# Editing an antibody against a Rhodobacterales succinate dehydrogenase

Our target is succinate dehydrogenase from Rhodobacterales, or possibly one domain of it.

Here is its sequence: MMLKAAYLAGAFALLAGCDTAQQAVDDAARVTAKATVEKVLTAHLPETVPAKLVTPYSSCIIDNASANELFKLSRASITGVEPSTIGLVTDIIQRRATTTCIAKASTGLLAS

And here is our starting antibody Fv: VH: QVQLQESGPGLVKPSETLSLTCTVSGFSIKDFQVHWVRQAPGKGLEWLGVILYDGSTRYNTPFTSRLTISVDTSKNQFSLKLSSVTAADTAVYYCARGDVTPFTHWGQGTLVTVSS VL: EIVLTQSPDFQSVTPKEKVTITCRASQSVKFFLHWYQQKPDQSPKLLIKHTSQLASGIPSRFSGSGSGTDFTLTINSLEAEDAATYYCQQGYSYPMTFGQGTKLEIK

Co-folded model of the target and the binder:
């Protein structure tokens, strides 16, 4: 599934220009990866974190993931969430840049 | 400016009910949860409980039978009642605003002494 | 209930030295570990949230590290104003809990 999507995006780049097609592939991978992250967070965030924070938390995780990590997360939408997927989300969420993003987003969301 | 201020009687007799109010300003009580924490003289911090967004409560285990936390949204006030008090309940009582899980803003605290 | 155990309980330190305080949780709290400073007759003040993020207005000599069950607060060059009691707090599960505290005094 993902190989066909990446191939189609690459073929589309030849018709519409490489920068546009690469951006479309990157956008699709981020959307797919974000859905995986939201699924993991919904199942694994503690009761002390309100469910309405799943979306901003997932955005912070995606924004602080490497390209390889985004690929692995997007692949899990097809293969299913595995212990390695949960571990990957846990690793990213613990990064200083991610926790900073979460704290800022949580304060703004709750305050507004 | 975010502010929390505890108020209530400083002296309570044994077996009676300790009753405190936390008045808040500078934030919406729909957006943040206010926790109660106490500190016996010379001792550490002890989390007491919280009222959640849906009106349910979570209490620390030793207090489940004696503690009531409530909110009056029209007055921006949280209330704490602790029944059947003893000298062991003598403490400084704080209310604190949780920004999800860390407590970023604290009241000044109020000392309650349980003494006959 | 998750028990937080701090070490040491008390430490007398010379200004400009590095100070390390540890907090061990009885089970994983992931990154939901926070640190507070409390001076005599004052309310606690948040220093570090989510293991390693400095709270607003906190000097860069404070830092936090760790994960899961083992956490460290570091003061890299102690100043006289840092004499206080320090507490860790977990926000992972109810009931939320604090460590027993670490008192720092200046020699």
């Amino acid at each position: 599934m993902m190989l066909k999507a990446a191939y189609l995006a690459g073929a589309f780049a030849l018709l519409a220009g490489c920068d546009t097609a690469q951006q479309a592939v990157d956008d699709a991978a981020r959307v797919t990866a974000k859905a995986t992250v939201e699924k993991v967070l919904t199942a694994h965030l503690p009761e002390t974190v309100p469910a309405k924070l799943v979306t901003p938390y997932s955005s912070c995780i995606i924004d602080n993931a490497s390209a390889n990590e985004l690929f692995k997360l997007s692949r899990a939408s097809i293969t299913g969430v595995e212990p390695s997927t949960i571990g990957l989300v846990t690793d990213i969420i613990q990064r200083r840049a991610t926790t900073t993003c979460i704290a800022k987003a949580s304060t703004g969301l709750l305050a507004s | 400016q975010v502010q929390l201020q505890e108020s209530g009687p400083g002296l309570v007799k044994p077996s009676e009910t300790l009753s405190l109010t936390c008045t808040v300003s500078g934030f919406s009580i729909k957006d943040f949860q206010v926790h109660w924490v106490r500190q016996a003289p010379g001792k550490g911090l002890e989390w007491l409980g919280v009222i959640l967004y849906d009106g349910s409560t979570r209490y620390n285990t030793p207090f489940t039978s004696r503690l009531t936390i409530s909110v009056d949204t029209s007055k921006n006030q949280f209330s704490l009642k602790l029944s059947s008090v003893t000298a062991a309940d003598t403490a400084v009582y704080y209310c604190a605003r949780g920004d999800v899980t860390p407590f970023t803003h604290w009241g000044q605290g109020t000392l309650v002494t349980v003494s006959s | 209930e998750i028990v937080l155990t701090q070490s040491p309980d008390f430490q007398s330190v010379t200004p400009k030295e590095k100070v390390t305080i540890t907090c061990r949780a009885s089970q994983s709290v992931k990154f939901f570990l926070h640190w507070y400073q409390q001076k005599p007759d004052q309310s606690p003040k948040l220093l570090i949230k989510h293991t390693s993020q400095l709270a607003s207005g906190i000097p860069s000599r404070f830092s936090g590290s760790g994960s899961g069950t083992d956490f460290t607060l570091t003061i890299n060059s102690l100043e006289a104003e840092d004499a206080a009691t320090y507490y860790c707090q977990q926000g992972y599960s109810y009931p939320m809990t604090f460590g027993q505290g670490t008192k720092l005094e200046i020699k």

The site has two parts: a target loop running from L45 to P50, and a helical surface that includes L53, I93, T99, T100 and A103. Antibody residues carry HC or LC, for heavy or light chain, and are numbered sequentially along each chain; unlabelled residues are the target's. Every structure and binding change here is a computed prediction, not a measurement.

## 1. HC F32→I / LC F32→V

With HC F32→I / LC F32→V, predicted binding weakens sharply. In the starting design, our current lead, HC F32 rests on L110 and A111, while LC F32 covers P46 and V49. The variant cannot be placed reliably, so we can only infer that smaller, branched side chains fail to replace one or both rings.

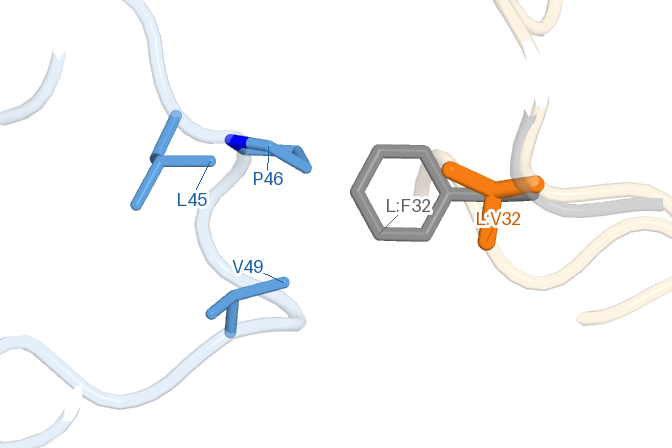
LC F32→V, overlaid on the earlier pose, with the old side chain gray, the new one orange and target L45, P46 and V49 blue. Only one of the repeated predictions is pictured each time, with dashes for its possible hydrogen bonds; the text goes by what most predictions agree on, which may be fewer bonds.

## 2. LC F32→M / LC Q53→H

The modelled interaction between the target and the LC F32→M / LC Q53→H variant suffers badly. Flexible methionine replaces the ring over P46 and V49, and histidine replaces the glutamine against T100. No dependable pose emerges. Losing the ring is again a suspect, though not the only one.

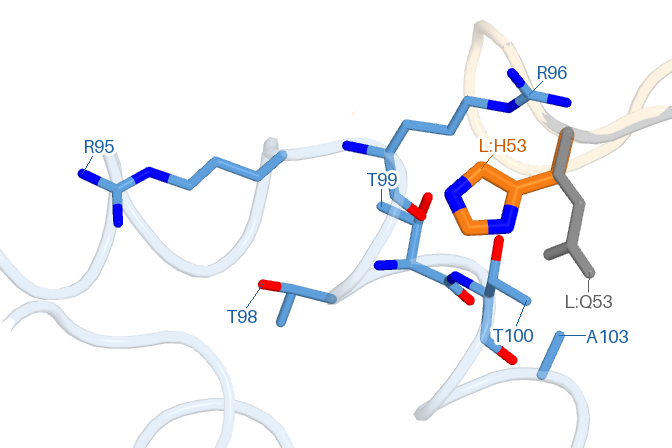
LC Q53→H, overlaid on the earlier pose near target T99, T100 and A103.

## 3. HC F32→R / LC G91→E / LC Y92→A

Here, HC F32→R / LC G91→E / LC Y92→A renders the binder less sticky in the prediction. In the lead, LC G91 and LC Y92 make backbone hydrogen bonds to T48, and the tyrosine lies against P46. The new arrangement is uncertain, but removing two rings and adding two charges plausibly costs nonpolar packing.

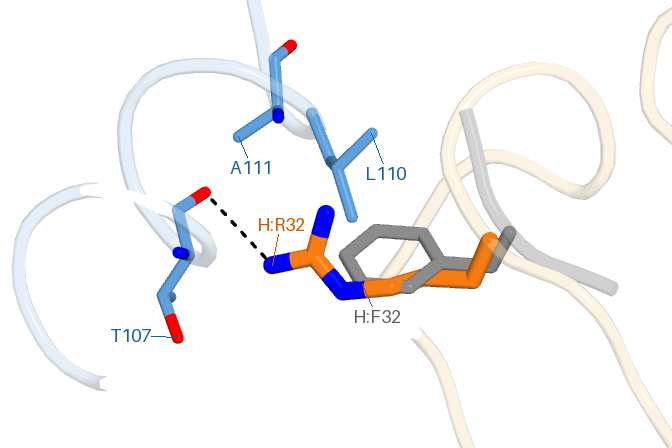
HC F32→R beside target T107, L110 and A111.

## 4. LC H50→F / LC G91→Y / LC S93→A

With LC H50→F / LC G91→Y / LC S93→A, computed binding falls steeply. Beforehand, LC H50 sits against T99 and A103, and LC S93 only grazes T48. A tyrosine replacing tiny LC G91 could crowd the target loop, but without a trustworthy pose we cannot assign blame.

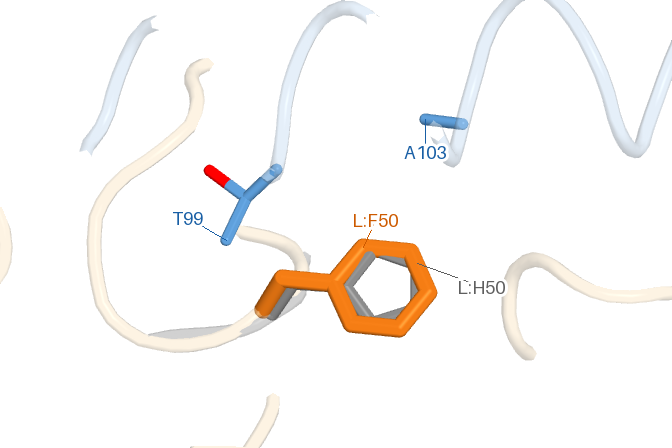
LC H50→F, overlaid on the earlier pose beside target T99 and A103.

## 5. LC K49→L / LC S52→Q / LC Q53→S

The predicted interaction with the LC K49→L / LC S52→Q / LC Q53→S variant benefits, and it becomes the current lead. Framework residue LC K49 hardly reached A103, whereas leucine settles against it, nonpolar on nonpolar. LC S52 only brushed R96; the longer glutamine lies along it, with hydrogen bonds involving backbone to both Q94 and R96. LC S53 trades glutamine's packing on T100 for hydrogen bonds to T99 and T100. Any of these could contribute, and we carry all three forward.

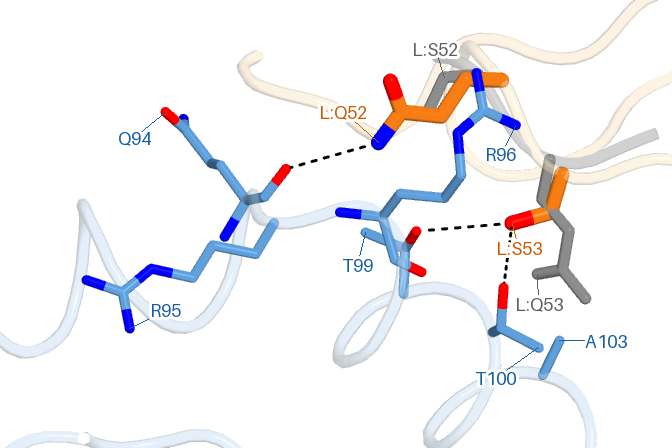
LC Q53→S and LC S52→Q among target Q94, R96, T99 and T100.

## 6. HC F32→Y / LC F32→Y / LC S53→Q

In the model, HC F32→Y / LC F32→Y / LC S53→Q leaves the binder about as sticky as before, so the lead stays. The HC ring moves from T107, its partner in the lead, to L110, while LC Y32 retains P46 and V49. LC Q53 hydrogen-bonds to T100 but not T99 and touches A103, and LC Q52 gains a hydrogen bond to R96. These exchanges may simply balance.

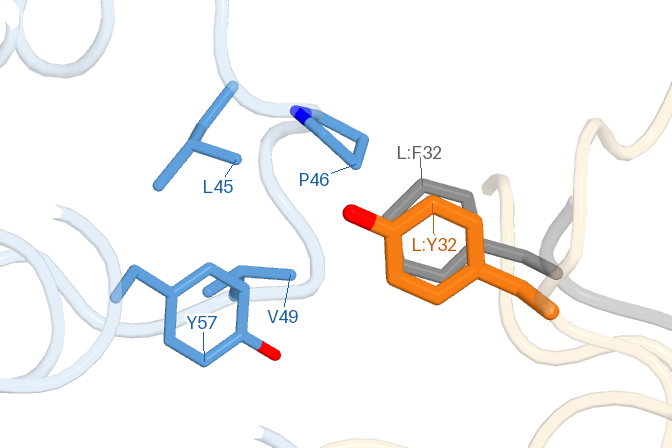
LC F32→Y beside target L45, P46, V49 and Y57.

## 7. HC F32→Y / HC R58→K / LC F32→Y

With HC F32→Y / HC R58→K / LC F32→Y, predicted binding holds roughly steady, and we keep the lead. Lysine preserves the salt bridge from HC R58 to E47, LC Y32 still covers P46 and V49, and HC Y32 merely skims S106 and T107. Conserving the charge and the LC ring seems sufficient here.

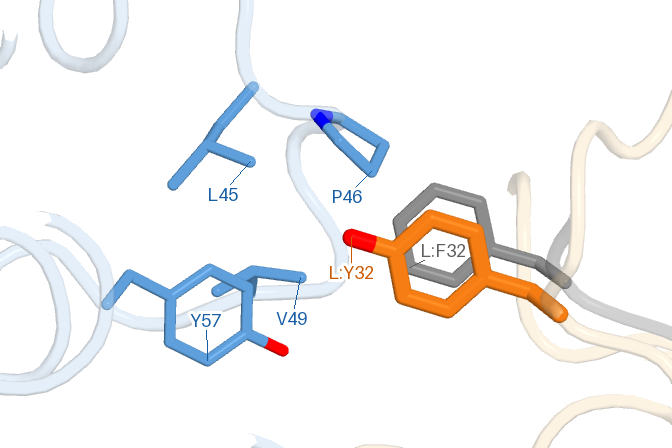
LC F32→Y with target P46, V49 and Y57.

## 8. HC D31→G / LC S53→R

The computed interaction with the HC D31→G / LC S53→R variant suffers greatly. HC D31 touched L110 and LC S53 bonded to T99 and T100; neither replacement finds a stable partner. The whole pose shifts, separating HC T101 from T48, LC F31 from T99 and LC L49 from A103. Arginine may be too bulky for the serine's place, though glycine could also loosen the HC loop.

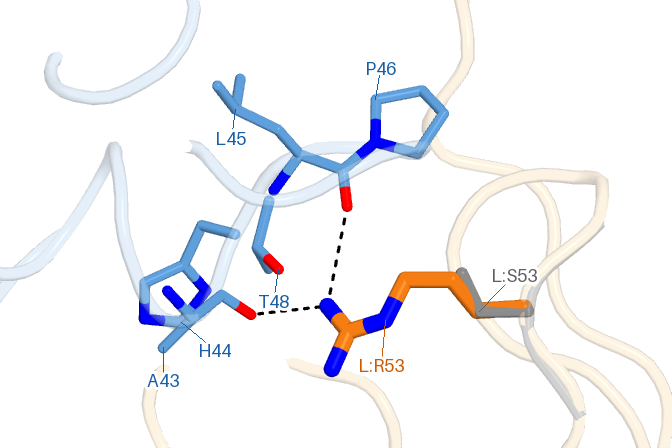
LC S53→R, with the old binder overlaid on the new pose, and target H44, L45, P46 and T48.

## 9. HC Y53→Q / LC H50→F

Here, HC Y53→Q / LC H50→F is predicted to make the binder stickier, and both edits enter the current lead. HC Q53 gives up the tyrosine's contact with P50. Where LC H50 met T99 and A103, phenylalanine spreads over I102, A103 and S106, and HC V100 also reaches S106. A more hydrophobic ring plausibly suits this patch, although neither edit is tested alone. Variant 4 also contained LC H50→F, so an edit's company matters.

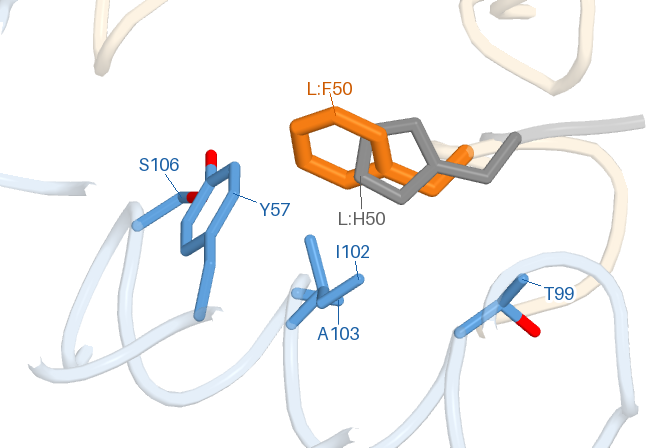
LC H50→F beside target T99, I102, A103 and S106.

## 10. LC S53→R / LC Y94→L

With LC S53→R / LC Y94→L, modelled binding weakens severely. LC S53 only brushes the helix in the current lead; arginine presses against A103 and K104, perhaps bringing like charges together. LC L94 keeps the tyrosine's contact with T48 but loses E47. Despite new contacts elsewhere, HC T101 leaves T48 and LC F32 leaves V49, suggesting a poorer fit around the loop.

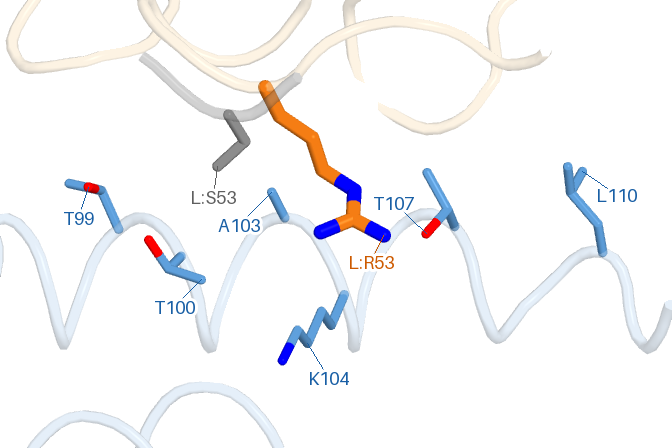
LC S53→R near target T100, A103 and K104.

## 11. HC T104→L / LC G91→L

The predicted interaction with the HC T104→L / LC G91→L variant suffers heavily. LC L91 keeps the backbone bond to T48, and HC L104 meets L110 where threonine grazed T107. But the HC contacts reorganize around K52: HC D99 forms a salt bridge there and leaves T107, while HC V100 lets go of V49 and S106. The new contacts apparently do not repay the lost packing.

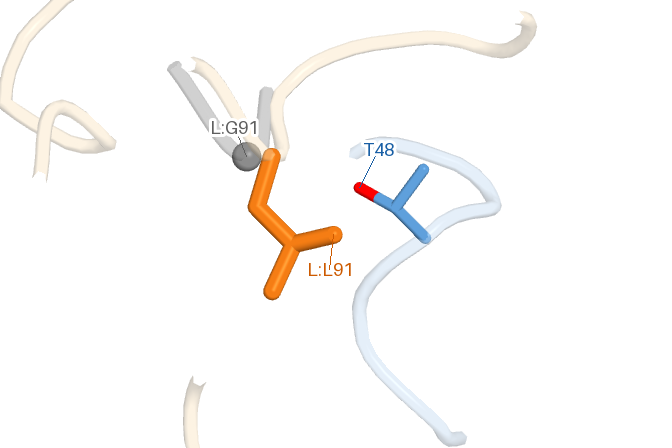
LC G91→L beside target T48.

## 12. LC F31→Y / LC S56→Q / LC M96→V

In the model, LC F31→Y / LC S56→Q / LC M96→V renders the binder less sticky. LC F31 lies against hydrophobic I93 and I102, whereas tyrosine meets polar Q94 and T99. The shorter LC V96 loses methionine's contact with T48, and LC Q56 adds only a faint touch on L109. Either packing loss could explain the decline.

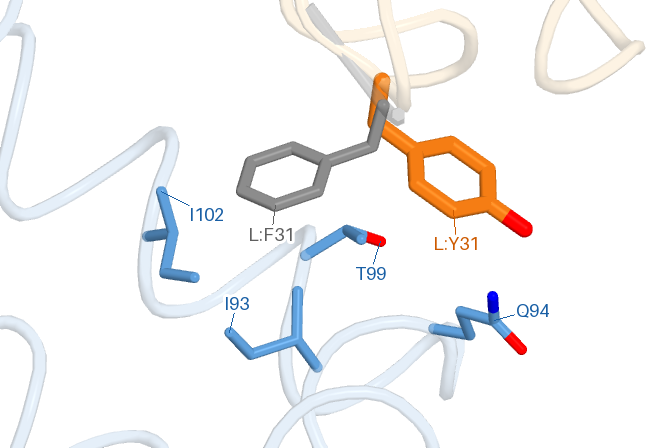
LC F31→Y among target I93, Q94, T99 and I102.

## 13. LC F31→D / LC Q52→N / LC S53→Q

With LC F31→D / LC Q52→N / LC S53→Q, expected binding drops sharply. Aspartate abandons both isoleucines, and LC F50 loses I102 too. Asparagine, a carbon shorter than LC Q52, gives up the packing on R96 and the hydrogen bond to T99. LC Q53 bonds to T100 and rests on A103, but that seemingly cannot offset uncovering the hydrophobic patch and shortening LC Q52.

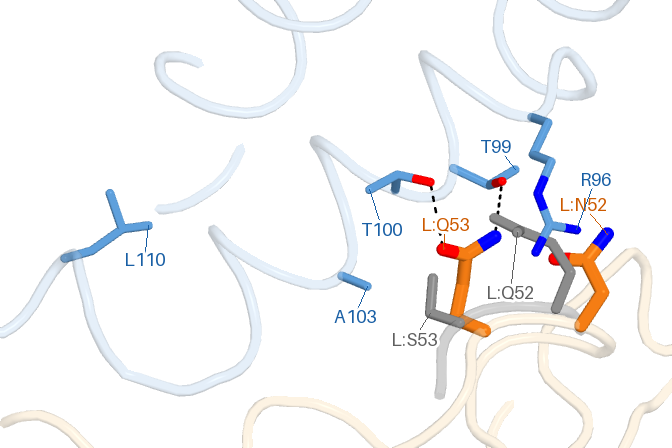
LC S53→Q and LC Q52→N near target R96, T99, T100 and A103.

## 14. HC R97→W / HC H105→V / LC S53→Q

The computed interaction with the HC R97→W / HC H105→V / LC S53→Q variant suffers. Neither original HC residue steadily touches the target. Now HC W97 reaches L110, HC T104 meets T107, and LC Q53 again engages T100 and A103. These added contacts do not explain the loss.

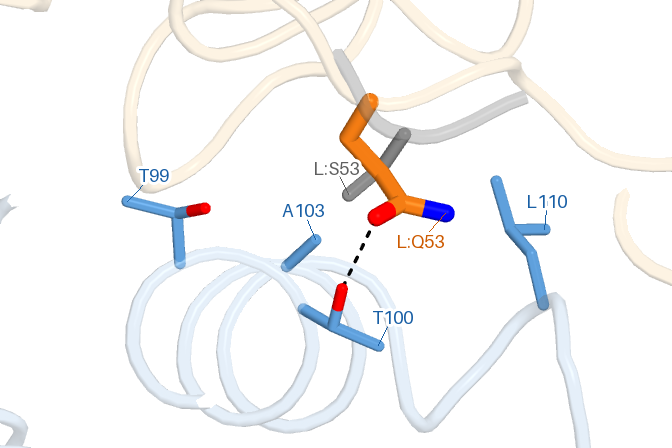
LC S53→Q beside target T99, T100 and A103.

## 15. LC F50→W / LC S56→V

Here, LC F50→W / LC S56→V is predicted to make the binder less sticky. Tryptophan keeps I102 and A103 but exchanges S106 for T99, while LC position 56 stays clear of the target. Although HC D99 and LC S53 gain hydrogen bonds, HC D99 loses its packing on T107. The larger ring may fit this patch less neatly.

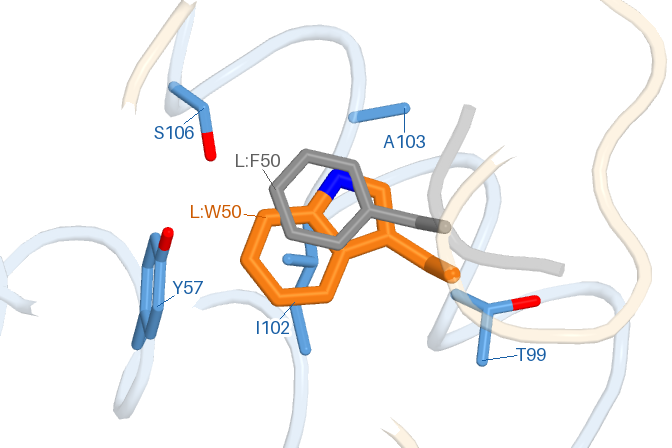
LC F50→W beside target T99, I102, A103 and S106.

## 16. HC R58→K / HC T101→N / LC S53→Y

With HC R58→K / HC T101→N / LC S53→Y, predicted binding weakens greatly. The salt bridge to E47 survives, as in variant 7, which points toward the other edits. HC N101 only skims T48, where threonine sat snugly, and HC V100 loses V49. LC Y53 leans on A103 and K104, as arginine did in variant 10, so bulk there may again be a problem.

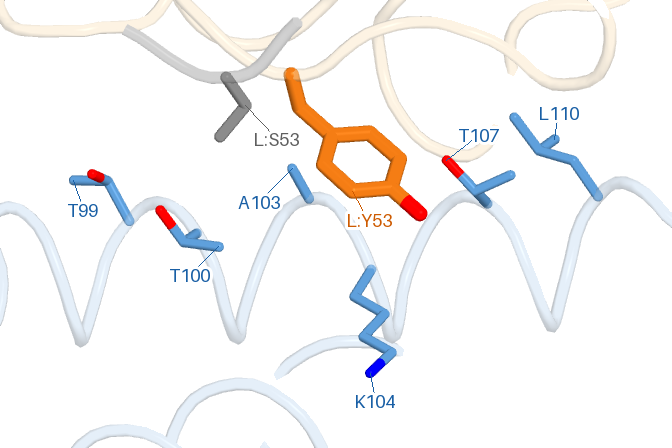
LC S53→Y near target T100, A103 and K104.

## What this target wants

The best design is variant 9, predicted to bind far better than the start, with a confidently modelled interface. It carries HC Y53→Q / LC K49→L / LC H50→F / LC S52→Q / LC Q53→S.

Here is its sequence: VH: QVQLQESGPGLVKPSETLSLTCTVSGFSIKDFQVHWVRQAPGKGLEWLGVILQDGSTRYNTPFTSRLTISVDTSKNQFSLKLSSVTAADTAVYYCARGDVTPFTHWGQGTLVTVSS VL: EIVLTQSPDFQSVTPKEKVTITCRASQSVKFFLHWYQQKPDQSPKLLILFTQSLASGIPSRFSGSGSGTDFTLTINSLEAEDAATYYCQQGYSYPMTFGQGTKLEIK

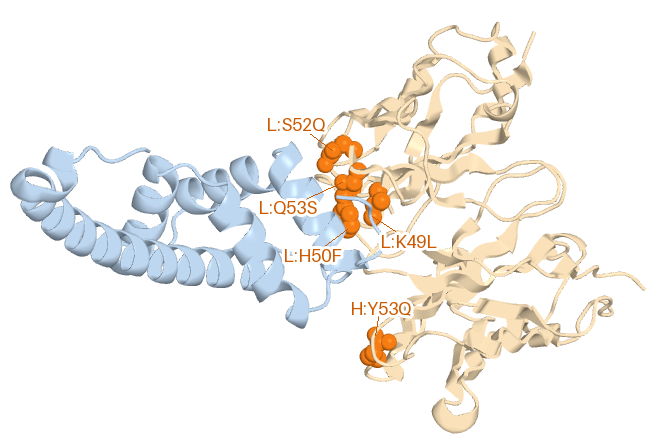
The final complex, with the target pale blue, the binder pale orange and side chains that differ from the start as orange spheres.

At the target loop, the predictions favor keeping the original core contacts. That means phenylalanine or tyrosine at LC 32 over P46 and V49, and arginine or lysine at HC 58 opposite E47. T48 takes backbone hydrogen bonds from LC G91 and LC Y92, with LC Y94, LC M96 and HC T101 around it. Nonpolar HC V100 spans V49, L53 and S106.

On the helical surface, they favor hydrophobic side chains of fitting size: phenylalanines at LC 31 and LC 50 across I93, I102 and A103, and leucine at LC 49. Beside these, they favor a glutamine at LC 52 that reaches R96 and T99, and a small polar residue at LC 53.

What to avoid is less certain, because every variant combines edits. Still, the predictions disfavor designs that remove the LC 32 ring, enlarge LC G91, make LC 31 more polar, put tryptophan at LC 50, or place arginine or tyrosine at LC 53.